# Designing a nanobody against LacA

The target is LacA from Lactococcus, or possibly one domain of it. The site combines strands bearing methionine, leucine, isoleucine and tryptophan with neighbouring loops.

Target sequence: MKTHKIVLTSMATLLIVSGTFLPSAKPEATTKTVSTYAGSTIMWSKNVVTFTYSGGSISKSSAIQNSGAIFPLNMSQKGIRKTQSSSSMQTYVGTYTGSGGIPTPWGNANLISQTRSLRTIIHGNGSYSGGWIN

Starting nanobody: QVKLEESGGGLVQAGRSLRLSCAASEHLNSNFLIGWFRQAPGKERESVAVINNRGDITSYADSVKGRFTISRDNAKKTLYLQMNSLKPEDTAVYYCAAVDLTFPFSHSWGQGTQVTVSS

In silico complex, binder last:
């Protein structure tokens, strides 16, 4: 029977389980990509978050934005950032500017725009949620 | 919140005209952009015509310029699309839409009205 440093002076070389080093109890990590979609077929915003989790903890994450609109609407992506982070929960906030107007030779008539923030919350158990912050 | 109902679609021969109507459940304030959209079988929904709140500034898809006219009657809460010189390519479900640009990008669609143009 080989003596190992892991069972260092421990009786866990232990006659009852001559065996062995038990497999690690560390849960396997999972990588998951989730989306928070807001809007409709004519104007929409989407946070796309990829994260790795195990045992109730998040070990890494990243995020990108995506958006779309049908003319004469427009949806610009203004950035997505992690705004809160703990071992079990992280929050991403994507910012989007939606606008509409009627183009003329002298510029857009009646241009209206509004900037909104879309939140995605990810958890160390693999769940997620999200929506407009307003 | 705003409910929209389209009417006036049907089957017509090429070269003829139709007028579509869209009734809104409430007055649309100046922060709404409204218009007509259409979806042909197997294609994505596309814009046809849009109009500002006052009714004096319009924009049209190139494929309908000179043939279609968008208008509105704010007292009746109604949007119109006059479609002249119809072509088989105009066959689609036509939708009106209202977009509230001051709220969380809320959108209202009607249920659509079918326009079929036979050759």
């Amino acid at each position: 029977m080989k003596t190992h440093k892991i069972v260092l002076t421990s009786m866990a070389t232990l006659l009852i389980v001559s065996g062995t080093f038990l497999p690690s109890a560390k849960p396997e990590a999972t990588t998951k990509t989730v989306s928070t979609y807001a809007g409709s077929t004519i104007m929409w915003s989407k946070n796309v978050v990829t994260f790795t989790y195990s045992g109730g903890s998040i070990s890494k994450s990243s995020a990108i934005q995506n958006s779309g609109a049908i003319f004469p609407l427009n949806m610009s992506q203004k950035g997505i950032r992690k705004t809160q982070s703990s071992s079990s929960m992280q929050t991403y906030v994507g910012t989007y500017t939606g606008s509409g107007g009627i183009p003329t030779p002298w510029g857009n008539a009646n241009l209206i725009s509004q900037t909104r923030s879309l939140r995605t919350i990810i958890h160390g158990n693999g769940s997620y949620s999200g929506g407009w912050i307003n | 919140q705003v409910k929209l109902e389209e009417s006036g679609g049907g089957l017509v021969q090429a070269g003829r005209s139709l007028r579509l109507s869209c009734a809104a459940s409430e007055h649309l304030n100046s922060n709404f952009l409204i218009g007509w959209f259409r979806q042909a079988p197997g294609k994505e929904r596309e814009s046809v015509a849009v109009i500002n709140n006052r009714g004096d500034i319009t924009s049209y898809a190139d494929s309908v310029k000179g043939r279609f006219t968008i208008s509105r009657d704010n007292a009746k809460k109604t949007l119109y699309l006059q479609m002249n010189s119809l072509k088989p390519e105009d066959t689609a479900v036509y939708y009106c839409a209202a977009v509230d640009l001051t709220f969380p990008f809320s959108h209202s669609w009607g249920q659509g009205t079918q326009v079929t143009v036979s050759s």

Every structure and binding effect here is computed, not measured. Numbering runs sequentially along each chain, without an antibody scheme. Substitutions are always in the nanobody, and each mutant is compared with the parent sequence, the best design so far.

## CDR1 and CDR2

Gain, loss or no change from L33→F and I57→P?

Prediction: gain. The starting design has no reliable pose, but now F33 in CDR1 rests against target I70 and P72. P57 in CDR2 makes no lasting contact, though proline may stiffen its loop. Either could be responsible, and both carry forward.

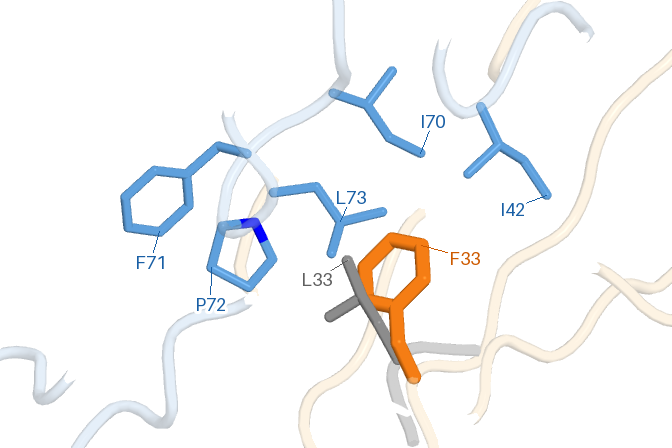
L33→F near target I70 and P72, with the old binder laid onto the new pose; close-ups show old side chains gray, new ones orange and target residues blue. Throughout, dashed lines are the polar contacts of just the one model drawn; the description keeps to bonds found in a majority of the models.

## CDR3 and its neighbours

Do N53→G, V99→I and L101→R strengthen, weaken or preserve binding?

Prediction: they weaken it, leaving no dependable pose. In the parent, N53 in CDR2 grazes target I102. In CDR3, V99 packs against target I42 and L73, and L101 brushes target L73 and I112. Arginine's charge may suit these greasy surroundings poorly.

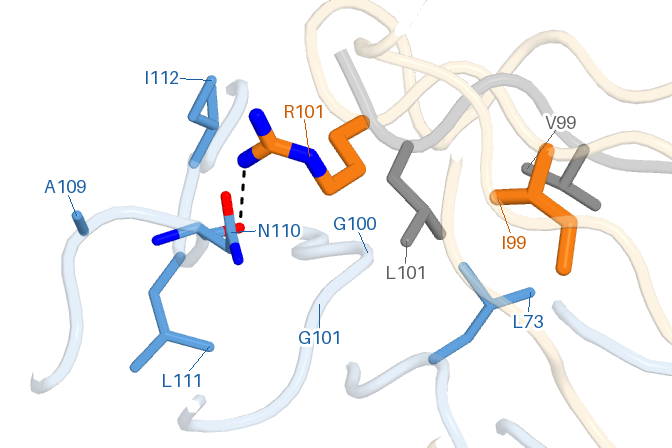
L101→R and V99→I near target L73, G100 and I112.

Which binds more strongly, the parent or a mutant with N31→R, V50→D and F105→Y?

Prediction: the parent, and the mutant's placement is uncertain. N31 and V50 make only glancing contacts, whereas F105 in CDR3 nestles among target M43, M75, G98, Q114, R116 and W132. Burying tyrosine's hydroxyl there could be costly, as could the two new charges.

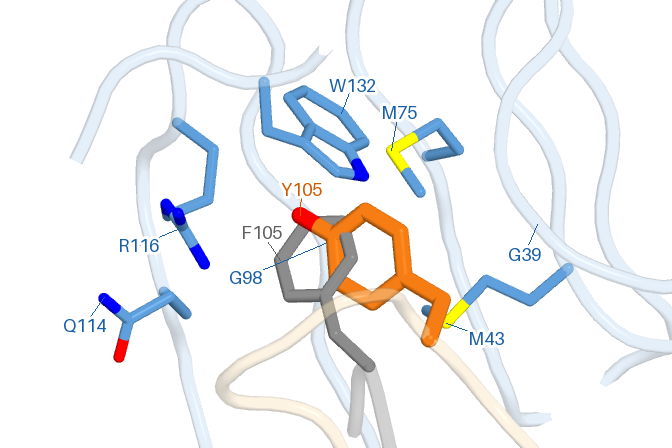
F105→Y near target M43, M75 and W132.

True or false: with R54→K and F105→M, the nanobody binds less well than its parent.

Prediction: true, by a wide margin, and no clear pose emerges. R54 in CDR2 only skims target P103 and T104, and lysine keeps its charge. Losing the well-surrounded F105 ring seems the likelier cause, though it is not tested alone.

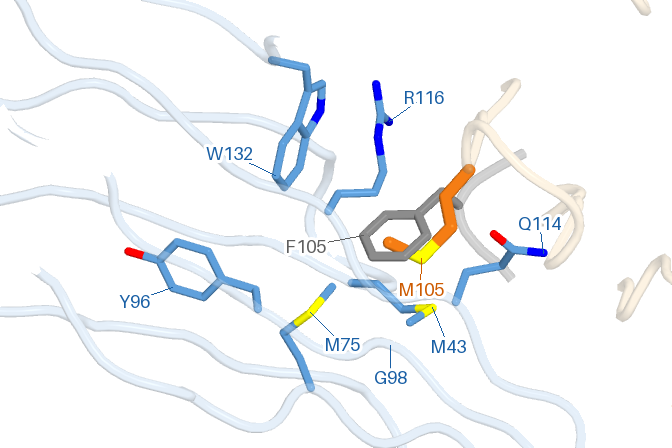
F105→M near target M75, R116 and W132.

Do N31→V, P104→T and H107→L bring gain, loss or no change?

Prediction: a large loss, with no settled pose. The parent's N31 grazes target L111. In CDR3, P104 lies against target G98, S99 and Q114, while H107 hydrogen-bonds to target S40 and packs against target I42 and M43. Leucine cannot supply that bond, and threonine may loosen the loop.

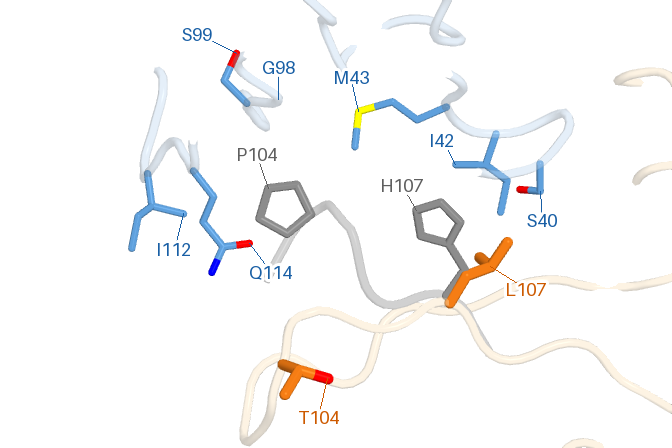
P104→T and H107→L near target S40, M43 and Q114, with the mutant laid onto the earlier pose.

What is your best estimate of how T102→S and F105→Y affect binding?

Prediction: weaker, by this estimate, and without a reliable pose. T102 packs against target I112, and serine removes its methyl group. Tyrosine at 105 has now featured in two weaker mutants, suggesting that its hydroxyl fits poorly.

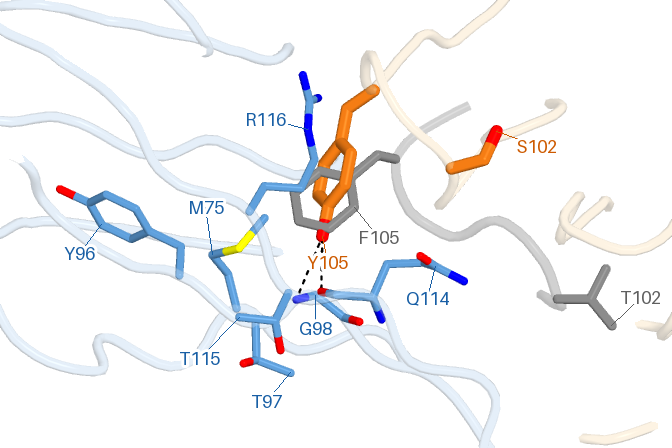
F105→Y and T102→S near target M75, Q114 and R116.

How does a mutant with F33→Y, A97→D and F105→M rank against the parent?

Prediction: they look equivalent, although the pose shifts. Y33 trades target I70 for L73 and I102, keeps P72 and hydrogen-bonds to the target's G101 backbone. D97, like the alanine, touches only lightly. M105 loses the ring's close packing, and H107 its hydrogen bond. New contacts may offset these losses, so F105 is not indispensable in every pose. The parent stays.

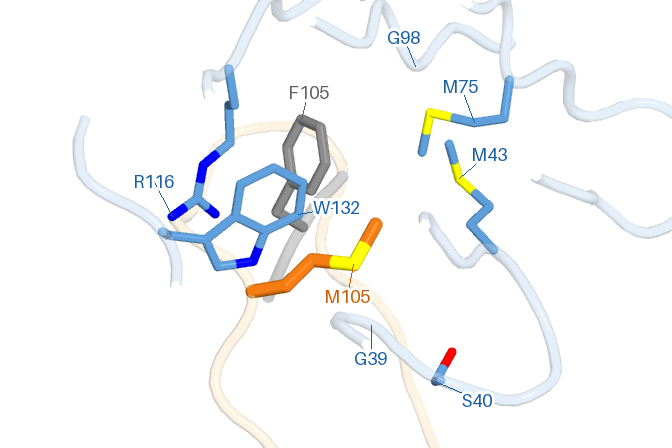
F105→M near target G39, S40, R116 and W132.

True or false: F33→L, N52→I and L101→F leave the nanobody binding less well.

Prediction: false; it binds far better, in a shifted pose. F101 replaces leucine's glancing contacts with packing against target M43, L73, G98, S99, I112 and Q114, and its backbone hydrogen-bonds to target R116. The larger ring plausibly fills this surface better, though the credit cannot be separated.

L33, the original residue, meets target P72 and L73, while position 52 in CDR2 moves from target P103 to G101. Framework S47 gains a hydrogen bond to the target's F71 backbone. This mutant becomes the parent.

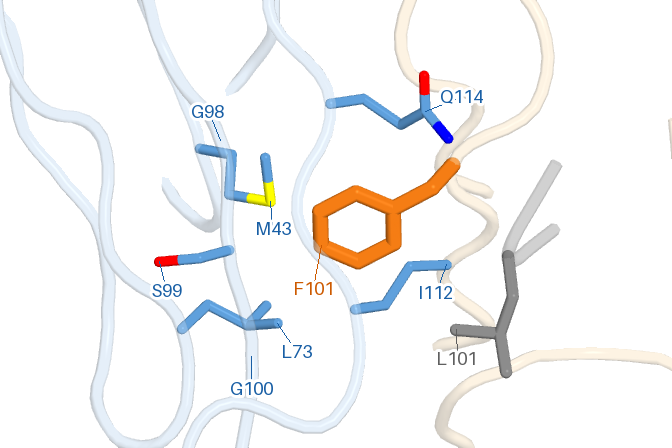
L101→F near target M43, L73 and I112, with the old binder laid onto the new pose.

## The loops around target I112 and R116

Gain, loss or no change from F32→W and R54→Y?

Prediction: a large loss. F32 in CDR1 packs against target G100, L111 and I112; tryptophan, perhaps too bulky, keeps only I112. R54 hydrogen-bonds to the target's L111 backbone, whereas tyrosine finds no steady partner.

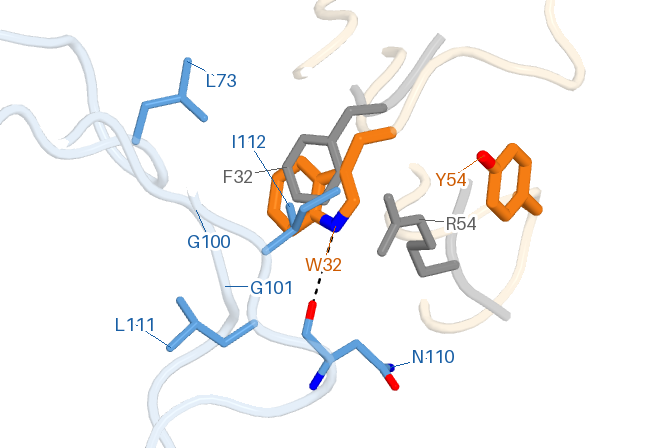
F32→W and R54→Y near target G100, L111 and I112.

Would you expect D56→G, T102→G and F103→K to strengthen, weaken or preserve binding?

Prediction: they weaken it, and the pose moves. Position 56 stays clear of the target, and 102 touches only lightly before and after. F103 lies against target R116, W132, I133 and N134, but lysine merely grazes target Q114, possibly repelled by the arginine. S47 also loses its hydrogen bond.

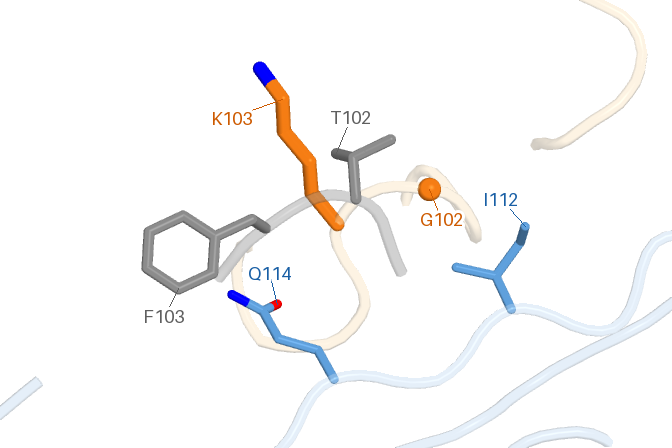
F103→K and T102→G near target I112 and Q114, with the old binder laid onto the new pose.

Rank L33→F, F101→H and F105→Y against the parent: which binds more strongly?

Prediction: the parent, by far; the mutant cannot be placed with confidence. Both well-packed CDR3 rings become more polar, which probably suits their methionine-lined surroundings badly. F33, replacing the leucine on target P72 and L73, served in an earlier parent and is harder to blame.

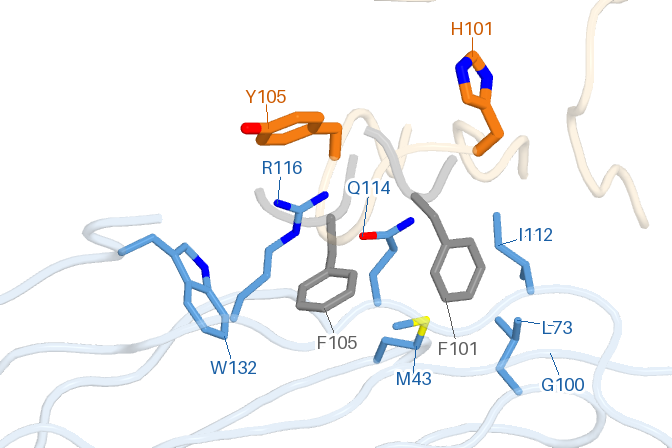
F105→Y and F101→H near target M43, L73 and W132, with the mutant laid onto the earlier pose.

True or false: with F32→I, I52→H and P104→K, the mutant falls short of its parent.

Prediction: true, it binds much less well. I32 reduces the ring's packing to a brush with target I112, and H52 swaps target G101 for I102. K104 still meets target W132 but loses proline's backbone hydrogen bond to target R116. These losses may add up.

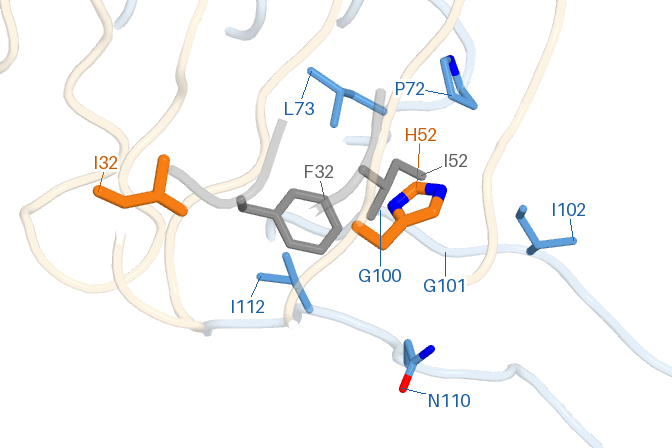
I52→H and F32→I near target G101, I102 and I112.

Do F32→H and F101→M give gain, loss or no change?

Prediction: a large loss. H32 has no persistent contact. M101 retains target S99 and I112 but gives up phenylalanine's other packing and its backbone hydrogen bond. A flexible chain seems a poor substitute for that flat ring.

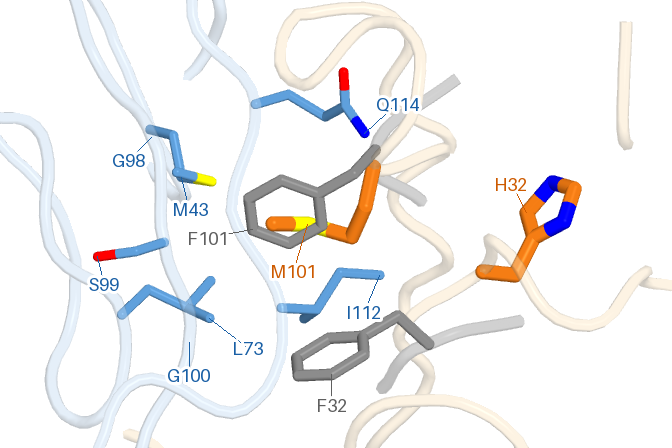
F101→M and F32→H near target L73, S99 and I112.

## The span of CDR3

By your estimate, do N53→V, T102→G and H107→Q strengthen, weaken or preserve binding?

Prediction: they strengthen it. Q107 keeps histidine's packing and hydrogen bond to target S40, and adds bonds to the backbone of target S40 and M43, a job well suited to an amide. G102 turns a light touch on target R116 into a backbone hydrogen bond, although it formed none in the earlier G102 mutant.

Position 53 remains out of contact. I52 and P57 gain target L111, while F103 loses its packing. No substitution is isolated, and all three carry forward.

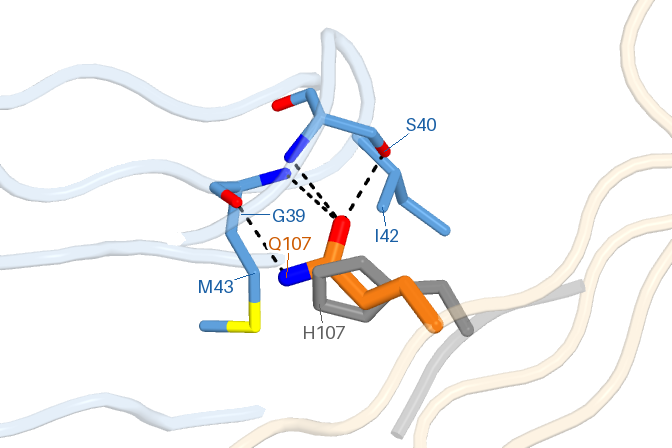
H107→Q near target G39, S40, I42 and M43.

Which binds more strongly, the parent or a mutant with F101→L, F103→L and P104→R?

Prediction: the parent. Like methionine, L101 keeps only target S99 and I112, the likeliest source of the loss. Position 103 goes from slight contact to none. R104 retains target W132 and hydrogen-bonds to the target's N134 backbone, but lets go of target R116.

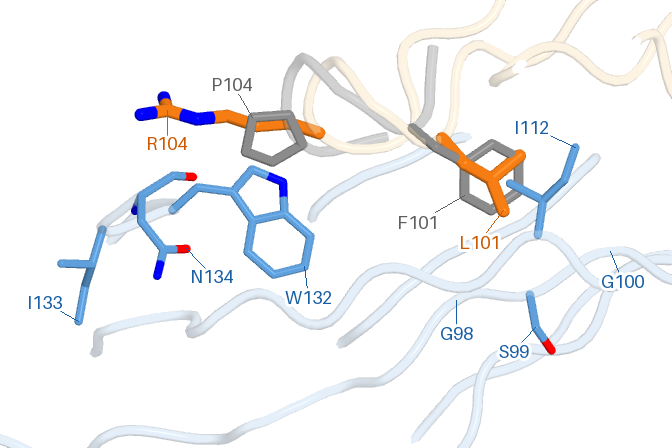
F101→L and P104→R near target S99, I112, W132 and N134.

## The whole interface

The best design carries N52→I, N53→V, I57→P, L101→F, T102→G and H107→Q. It has a confidently modelled interface and is predicted to bind far better than the start.

Final nanobody: QVKLEESGGGLVQAGRSLRLSCAASEHLNSNFLIGWFRQAPGKERESVAVIIVRGDPTSYADSVKGRFTISRDNAKKTLYLQMNSLKPEDTAVYYCAAVDFGFPFSQSWGQGTQVTVSS

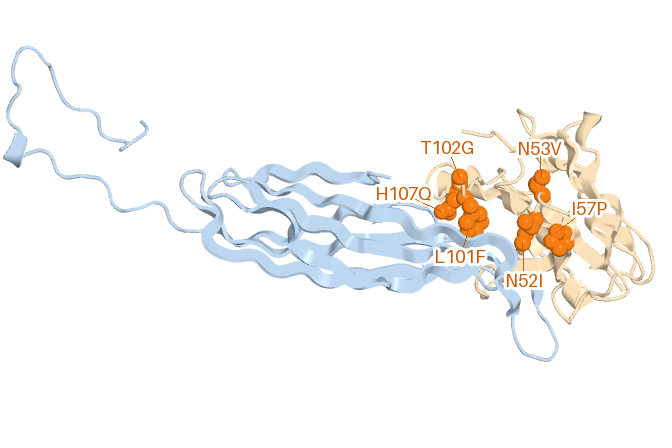
The final complex, with the target pale blue, the binder pale orange and side chains that differ from the start as orange spheres.

Since substitutions always come in groups, preferences at single positions are inferences. The predictions favor an interface led by CDR3, with phenylalanine at 101 against target M43, L73 and I112, and at 105 against target M75, R116 and W132. They favor proline at 104, backbone hydrogen bonds from 101 and 102 to target R116, and a polar side chain at 107, best as glutamine, for target S40.

Around this core, they favor hydrophobic support: binder L33 on target L73, V50 on target P72, I52 and P57 on target L111, and V99 on target I42 and M43. F32 and R54 seem worth keeping, though neither is among the final model's steady contacts. The predictions argue against more polar rings at 101 or 105, smaller side chains at 101, and positive charges at 101, 103 or 104.